Target, ribosomal protein L19 from Spiralia: MSTLRLQKRLASKVLKCGKNKIWLDPNETNEIANANSRQNIRKLVKDGLIIRKPVKVPSRARVRKNAEARRKGRHMGHGKRKGS

Starting antibody Fv, numbered sequentially along each chain: VH: QVQLQQSGAEVMKPGASVKISCKGTGYDFSSAKLEWVKQRPGHGLERIGEIHLYFGITNYNEKFRGKATFTADKSSKTAYMQLSSLTSEDSAVYYCARLASPTIPDSYWGQGTSVTVSS VL: DVLMTQTPLSLPVSLGDQASISCRSSQSLVDSDGYNYLEWYLQKPGQSPKLLIYKASNRYSGVPDRFSGSGSGTDFTLKISRVEAEDLGVYYCFQSLEDPNTFGGGTKLEIK

This is the structural model for those sequences.
């Protein structure tokens, strides 16, 4: 249930996104629960057990605003690659 | 048991495109990743890449970038791989699969789809 | 890419013999968790590959105990203590550590 608070917090740090953007595979709760380090989390991300949820397609107004205001928030993060 | 059912054999001309399907039953297809593997006679097995079936997120072996394209349809529990600009090098058996790792110690394979590119 | 070298390419045996297949990786497959990211698959004639061994030495469910995996780091071995007819086919090692994940070239186990 919410016993995966540590894992979601670690995943948030590894994937550089908010906790609400973190998906934990509901069929692999026991394996996810065993992860207690950022390195453990990176392996779960590689295997597709933990995913940064894709953004919903934005409205046309937001798309236009994003194209014009794109000057920070550059992501150079790691852990995006999945081995699954 | 989990089953992955692939589409039938294809005979194609050079330069064409082919689309191979892989339909899963017996497990939660929509919450898992699916991988694609190429087997040419004398060349063994090569992992092409993967797709996460629920989110549609893809990762490709760089060797296959531009050659292979993965898609999935969650409602039909079917994944697809398209191979473009076919050459004789693409003649192979293609598998959809889930490969094992220390974190996921389990594996399932489709029956394979033979693609023959006639020169 | 991690190169996986299997030897021999072909291994003729008589039924009941012991068989030994070697797999060598171009870099260590041990991660910081202490696990070896090395799997073994068997492809029987006319079939898809099936998992035999994970973590270099752990038998997958339903795999007979005549199969054993050993080794660590860069050198791995699959042994079959007494070959049966159902063991014939092509054996592949697979590394699950580094992208792209790669297979060995295969070892065909066949009757003399």
């Amino acid at each position: 249930m919410s016993t995966l608070r540590l894992q979601k917090r670690l995943a948030s740090k590894v994937l550089k996104c908010g906790k609400n953007k973190i998906w934990l595979d509901p069929n692999e709760t026991n394996e996810i629960a065993n992860a207690n380090s950022r390195q453990n989390i990176r392996k779960l991300v590689k295997d597709g057990l933990i995913i940064r949820k894709p953004v919903k397609v934005p409205s046309r107004a937001r798309v236009r605003k994003n194209a014009e205001a794109r000057r920070k928030g550059r992501h150079m993060g790691h852990g995006k690659r999945k081995g699954s | 048991q989990v089953q992955l059912q692939q589409s039938g054999a294809e005979v194609m001309k050079p330069g064409a495109s082919v689309k191979i399907s892989c339909k899963g039953t017996g497990y939660d297809f929509s919450s898992a990743k699916l991988e694609w593997v190429k087997q040419r006679p004398g060349h063994g097995l090569e992992r092409i890449g993967e797709i996460h079936l629920y989110f549609g997120i893809t990762n490709y072996n760089e060797k296959f970038r531009g050659k292979a394209t993965f898609t999935a349809d969650k409602s039909s529990k079917t994944a697809y791989m398209q191979l473009s600009s076919l050459t004789s090098e693409d003649s192979a058996v293609y598998y959809c699969a889930r490969l094992a790792s220390p974190t996921i110690p389990d594996s399932y394979w489709g029956q394979g789809t033979s693609v023959t590119v006639s020169s | 890419d991690v190169l996986m070298t299997q030897t021999p390419l072909s291994l003729p045996v008589s039924l009941g013999d012991q068989a030994s297949i070697s797999c060598r990786s171009s870099q260590s497959l041990v991660d910081s968790d202490g696990y070896n990211y090395l799997e073994w698959y068997l492809q029987k004639p006319g079939q898809s590959p099936k998992l035999l061994i994970y973590k270099a030495s752990n038998r997958y469910s339903g795999v007979p105990d005549r199969f054993s995996g050993s080794g660590s780091g860069t050198d791995f071995t699959l042994k079959i203590s007494r070959v049966e007819a159902e063991d014939l086919g092509v054996y592949y090692c697979f590394q699950s550590l580094e992208d792209p994940n790669t297979f060995g070239g295969g070892t065909k186990l066949e009757i003399k």

Every structure, gain, loss and neutral result described here is a computational estimate, not a measurement.

## Mutant 1

Q: What do VH F55Y and VH N59E do to the starting design?

A: They are predicted to be tolerated, with no real change, so the starting design remains the incumbent. Neither design can be placed reliably on the target, leaving no contacts to compare.

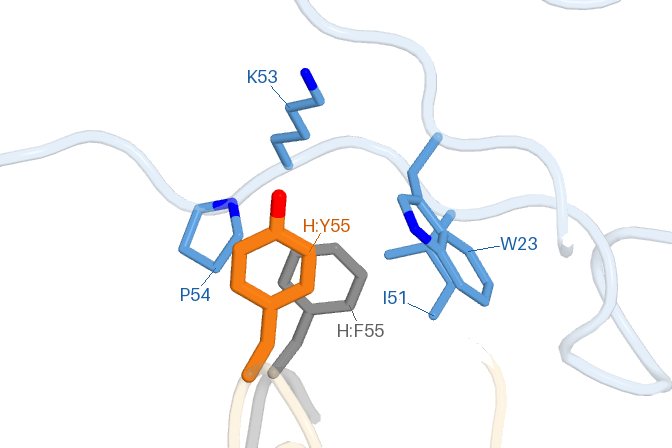
VH F55Y, with the old side chain gray, the new one orange, and target Trp23, Ile51, Lys53 and Pro54 blue. Here and below, any dashes link polar atoms that lie close in one sampled model; some don't hold up in repeat predictions, and the text doesn't count them.

## Mutant 2

Q: How do VH I51T and VL D31S fare?

A: This pair is also predicted to be tolerated, and the incumbent stays. There is still no dependable binding mode to interpret.

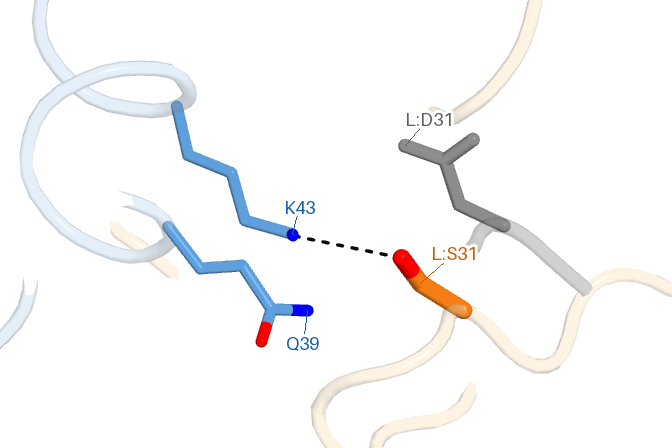
VL D31S with target Gln39 and Lys43.

## Mutant 3

Q: What follows from VH F55W and VL N101D?

A: The mutant is predicted to be highly advantageous and becomes the incumbent. A defined interface emerges: VH Trp55 rests against target Trp23, Ile51, Lys53 and Pro54, while VL Asp101 forms a salt bridge with target Lys46. A broad ring on a largely nonpolar patch and a matched charge plausibly provide two anchors, though their contributions cannot be separated here.

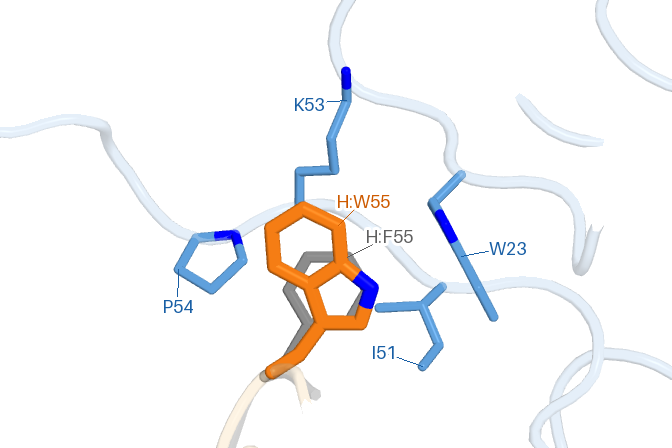
VH F55W with target Trp23, Ile51, Lys53 and Pro54.

## Mutant 4

Q: What is the effect of VH K33T with VL D101Q?

A: It is predicted to be severely damaging, and neither substitution is kept. In the incumbent, VH Lys33 hydrogen-bonds to the backbone of target Lys46 and lies against Asp47, while VL Asp101 pairs with that lysine's charge. Shortening one and neutralizing the other may release this region, as the mutant has no reliable placement.

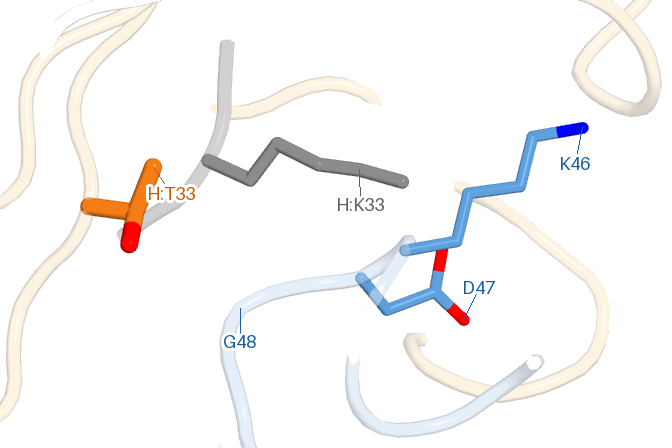
VH K33T with target Lys46, Asp47 and Gly48.

## Mutant 5

Q: How does VL Y37E plus VL D99W compare with the incumbent?

A: The combination is predicted to be damaging and is dropped. VL Tyr37 lies against target Lys43, which glutamate only grazes. Tryptophan trades the VL Asp99 salt bridge to target Lys46 for a faint contact, and VL Asp31 loses its hydrogen bond to target Gln39. Which loss matters most is unclear.

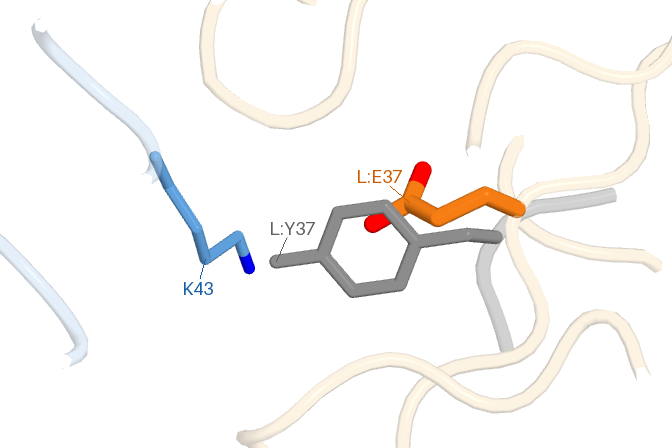
VL Y37E with target Lys43.

## Mutant 6

Q: What happens with VH W55F and VH S101T?

A: Together they are predicted to be damaging, so the incumbent stands. The contacts do not explain why: phenylalanine meets the same residues as tryptophan, threonine keeps the hydrogen bond to target Asp47 and adds packing, and VL Ser32 gains a hydrogen bond to target Gln39. The smaller ring may simply cover its patch less fully.

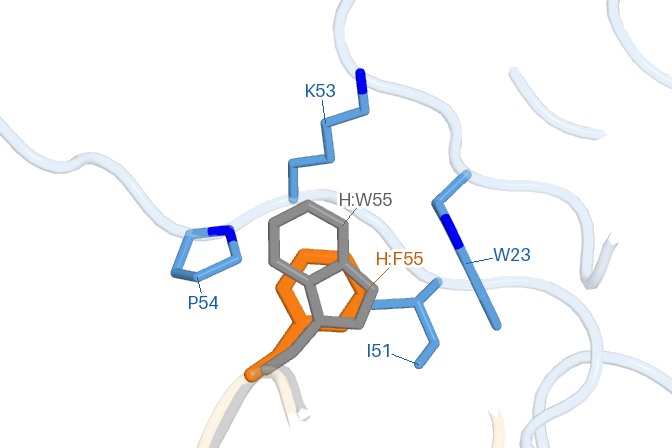
VH W55F with target Trp23, Ile51, Lys53 and Pro54.

## Mutant 7

Q: What comes of VL D31G and VL Y37R?

A: Predicted to be damaging, they are set aside. VL Arg37 still lies against target Lys43 and adds a salt bridge to Asp47. However, glycine gives up the hydrogen bond to target Gln39 and the packing and salt bridge with Lys43, and VH Lys33 stops leaning on target Asp47. These losses seem to outweigh the new charge pair.

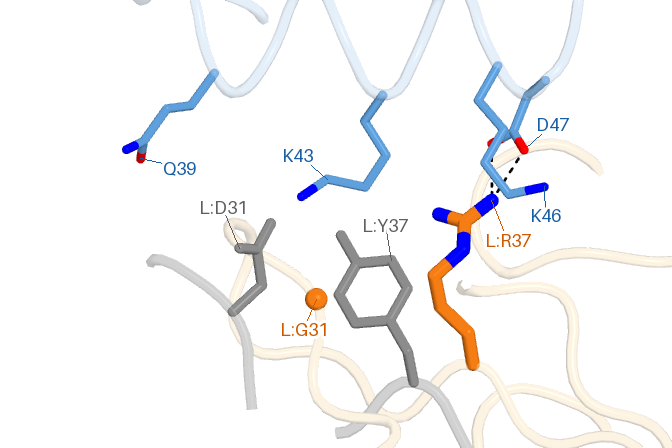
VL Y37R and D31G with target Gln39, Lys43, Lys46 and Asp47.

## Mutant 8

Q: How does the design respond to VH I57A and VH R98G?

A: The change is predicted to be severely damaging and is discarded. VH Ile57 had covered target Ile51 and Pro54, and VH Arg98 had hydrogen-bonded to the backbone of target Asp47. With both cut short, no convincing binding mode remains, perhaps through lost packing or a more flexible CDR-H3.

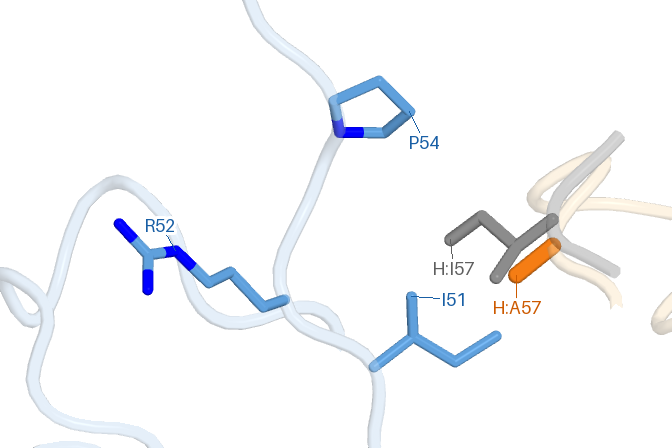
VH I57A, overlaid on the incumbent's pose, with target Ile51, Arg52 and Pro54.

## Mutant 9

Q: What if VH R98G comes with VL D99F?

A: This too is predicted to be severely damaging, leaving the incumbent in place. The side chains that engaged the target's Asp47 backbone and Lys46 charge are replaced, and the complex becomes uncertain. R98G, shared with the previous mutant, is a likely cause but is not tested alone.

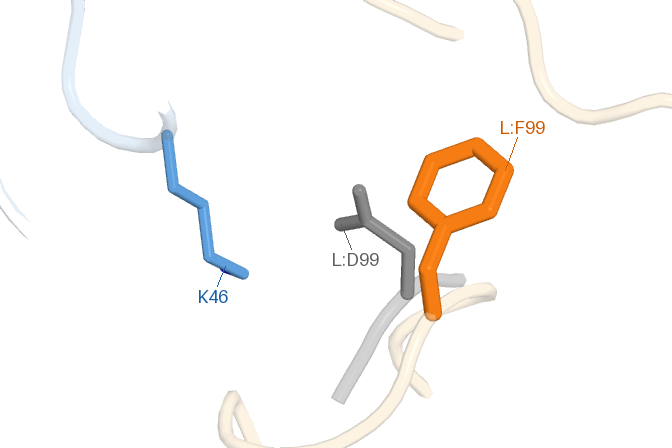
VL D99F, overlaid on the incumbent's pose, with target Lys46.

## Mutant 10

Q: What do VH Y54L and VH P102M do?

A: They are predicted to be advantageous, giving a new incumbent. Neither old residue held a steady contact. Now VH Leu54 meets target Trp23, and VH Met102 lies along target Lys43 and Lys46 while its backbone hydrogen-bonds to Asp47. Methionine probably suits the lysines' nonpolar stems.

Nearby, VH His52 gains packing and a hydrogen bond at the backbone of target Gly48. VH Ser101 settles against target Asp47, whose backbone loses its bond from VH Arg98.

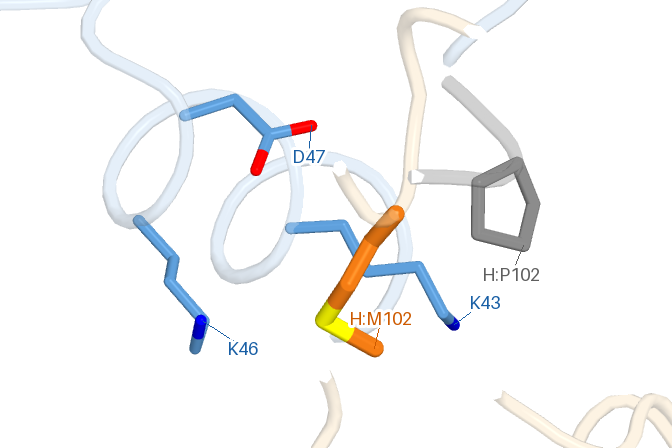
VH P102M with target Lys43, Lys46 and Asp47.

## Mutant 11

Q: How do VH W55L and VL D31K fare?

A: The pair is predicted to be severely damaging and is not kept. Leucine removes the broad ring from the target's Trp23 patch, and lysine puts a positive charge where VL Asp31 paired with target Lys43. Either could explain why the antibody no longer docks reliably.

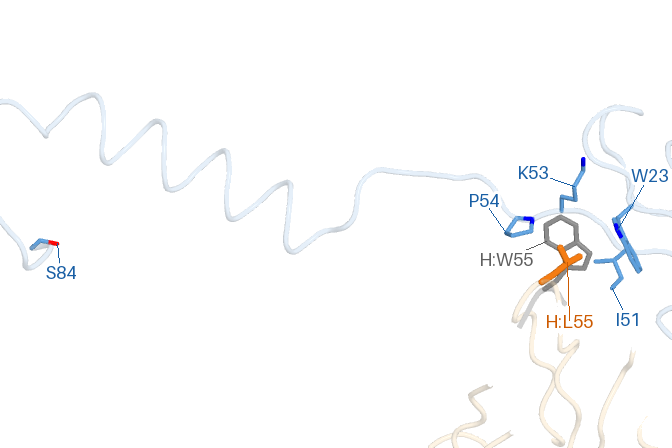
VH W55L with target residues including Trp23, Ile51, Lys53 and Pro54.

## Mutant 12

Q: What results from VH S31T and VH A32W?

A: The result is predicted to be advantageous, and both join the incumbent. VH Thr31 keeps serine's hydrogen bond to target Asn27, adds one to Asp25 and touches Trp23, plausibly through its extra methyl group. VH Ser101 loses its packing against target Asp47. Neither residue at VH 32 steadily contacts the target, so any contribution there is probably indirect.

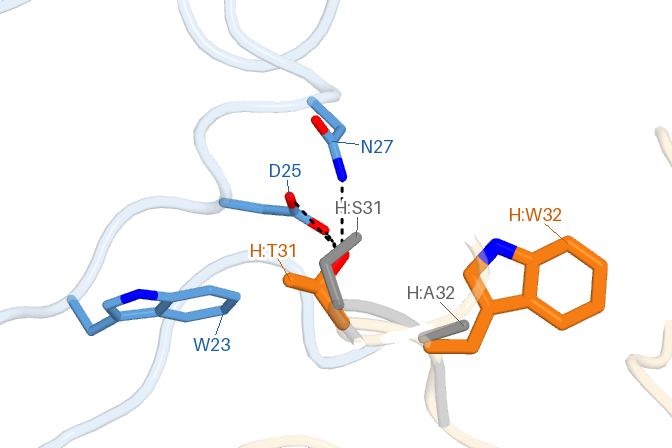
VH S31T and A32W with target Trp23, Asp25 and Asn27.

## Mutant 13

Q: What is the effect of VH D28S with VL L97F?

A: Predicted to be advantageous, this mutant takes over as incumbent. The local contacts offer little explanation: VH Ser28 replaces a hydrogen bond to target Asn27 with packing, and VL Phe97, like leucine, only brushes target Lys46. New packing between VH Ile104 and target Asp47 may help.

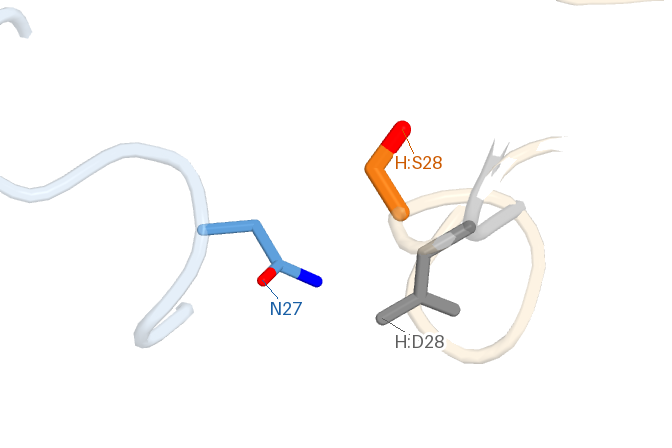
VH D28S with target Asn27.

## Mutant 14

Q: What happens with VH S28Y and VH S101Y?

A: These substitutions are predicted to be severely damaging, and the incumbent stays. The antibody sits differently, with VH Tyr28 leaving target Asn27 to hydrogen-bond to Glu28 and press against it, Asp47, Gly48 and Leu49. VH Tyr101 loses serine's hydrogen bond to target Asp47 and finds no lasting partner. One or both rings may be too bulky for the earlier arrangement.

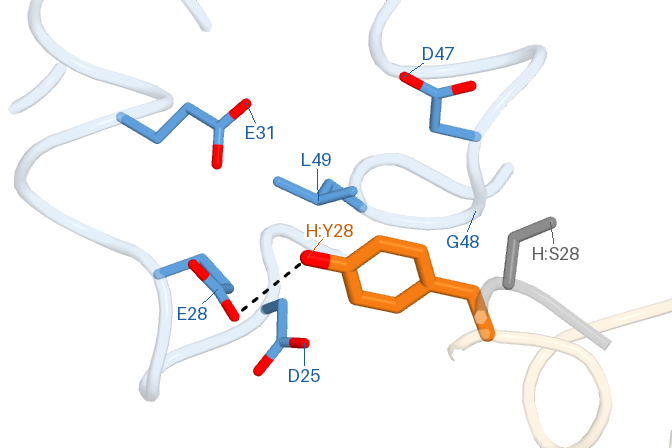
VH S28Y, with the incumbent overlaid on the mutant's pose, near target Glu28, Asp47, Gly48 and Leu49.

## Mutant 15

Q: What follows from VH S28Q and VL D99G?

A: They are predicted to be tolerated, but bring no clear gain and are not adopted. VH Gln28 only skims target Asn27, and glycine forfeits the packing and salt bridge of VL Asp99 with target Lys46. That bridge appears dispensable, perhaps because VL Asp101 can pair with the same lysine.

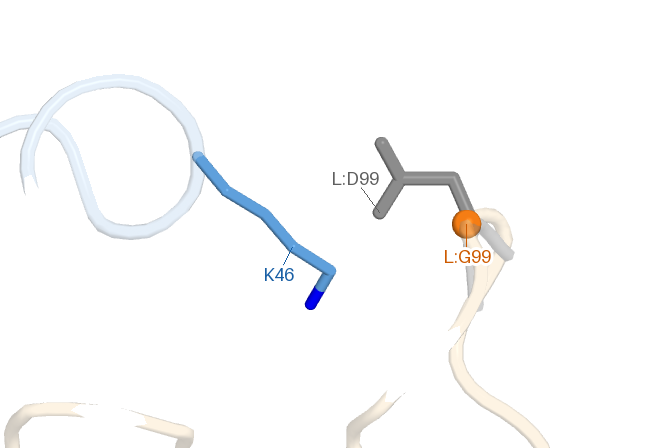
VL D99G with target Lys46.

## The resulting design

Mutant 13 is the best overall and is predicted to be far better than the start. It carries VH D28S, S31T, A32W, Y54L, F55W and P102M, with VL L97F and N101D.

Its sequence: VH: QVQLQQSGAEVMKPGASVKISCKGTGYSFSTWKLEWVKQRPGHGLERIGEIHLLWGITNYNEKFRGKATFTADKSSKTAYMQLSSLTSEDSAVYYCARLASMTIPDSYWGQGTSVTVSS VL: DVLMTQTPLSLPVSLGDQASISCRSSQSLVDSDGYNYLEWYLQKPGQSPKLLIYKASNRYSGVPDRFSGSGSGTDFTLKISRVEAEDLGVYYCFQSFEDPDTFGGGTKLEIK

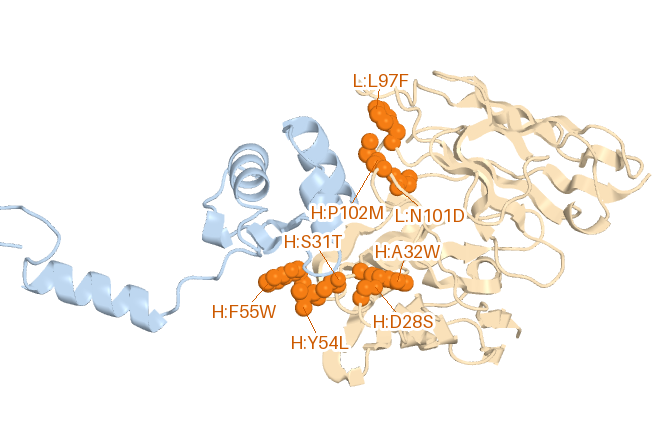
The whole complex, with the target pale blue, the binder pale orange and side chains that differ from the start as orange spheres.

## What the target wants

The predictions favor nonpolar cover for target Trp23, Ile51 and Pro54, with tryptophan at VH 55 flanked by Leu54 and Ile57. For target Lys43 and Lys46, they favor acidic partners at VL 31, 33 and 101, with packing from VL Tyr37 and VH Met102.

The target's Lys46 to Gly48 stretch takes hydrogen bonds from VH Lys33, His52, Ser101 and Thr103. Small polar residues at VH 28 and 31 suit the loop around target Asn27, and VH Arg98 ends up paired with target Glu28.

Because substitutions come in pairs, the cautions are inferences. The predictions favor designs that avoid shrinking VH 33, 55, 57 or 98, removing the negative charge at VL 31 or 101, charging VL 37, or placing bulky rings at VH 28 and 101 together.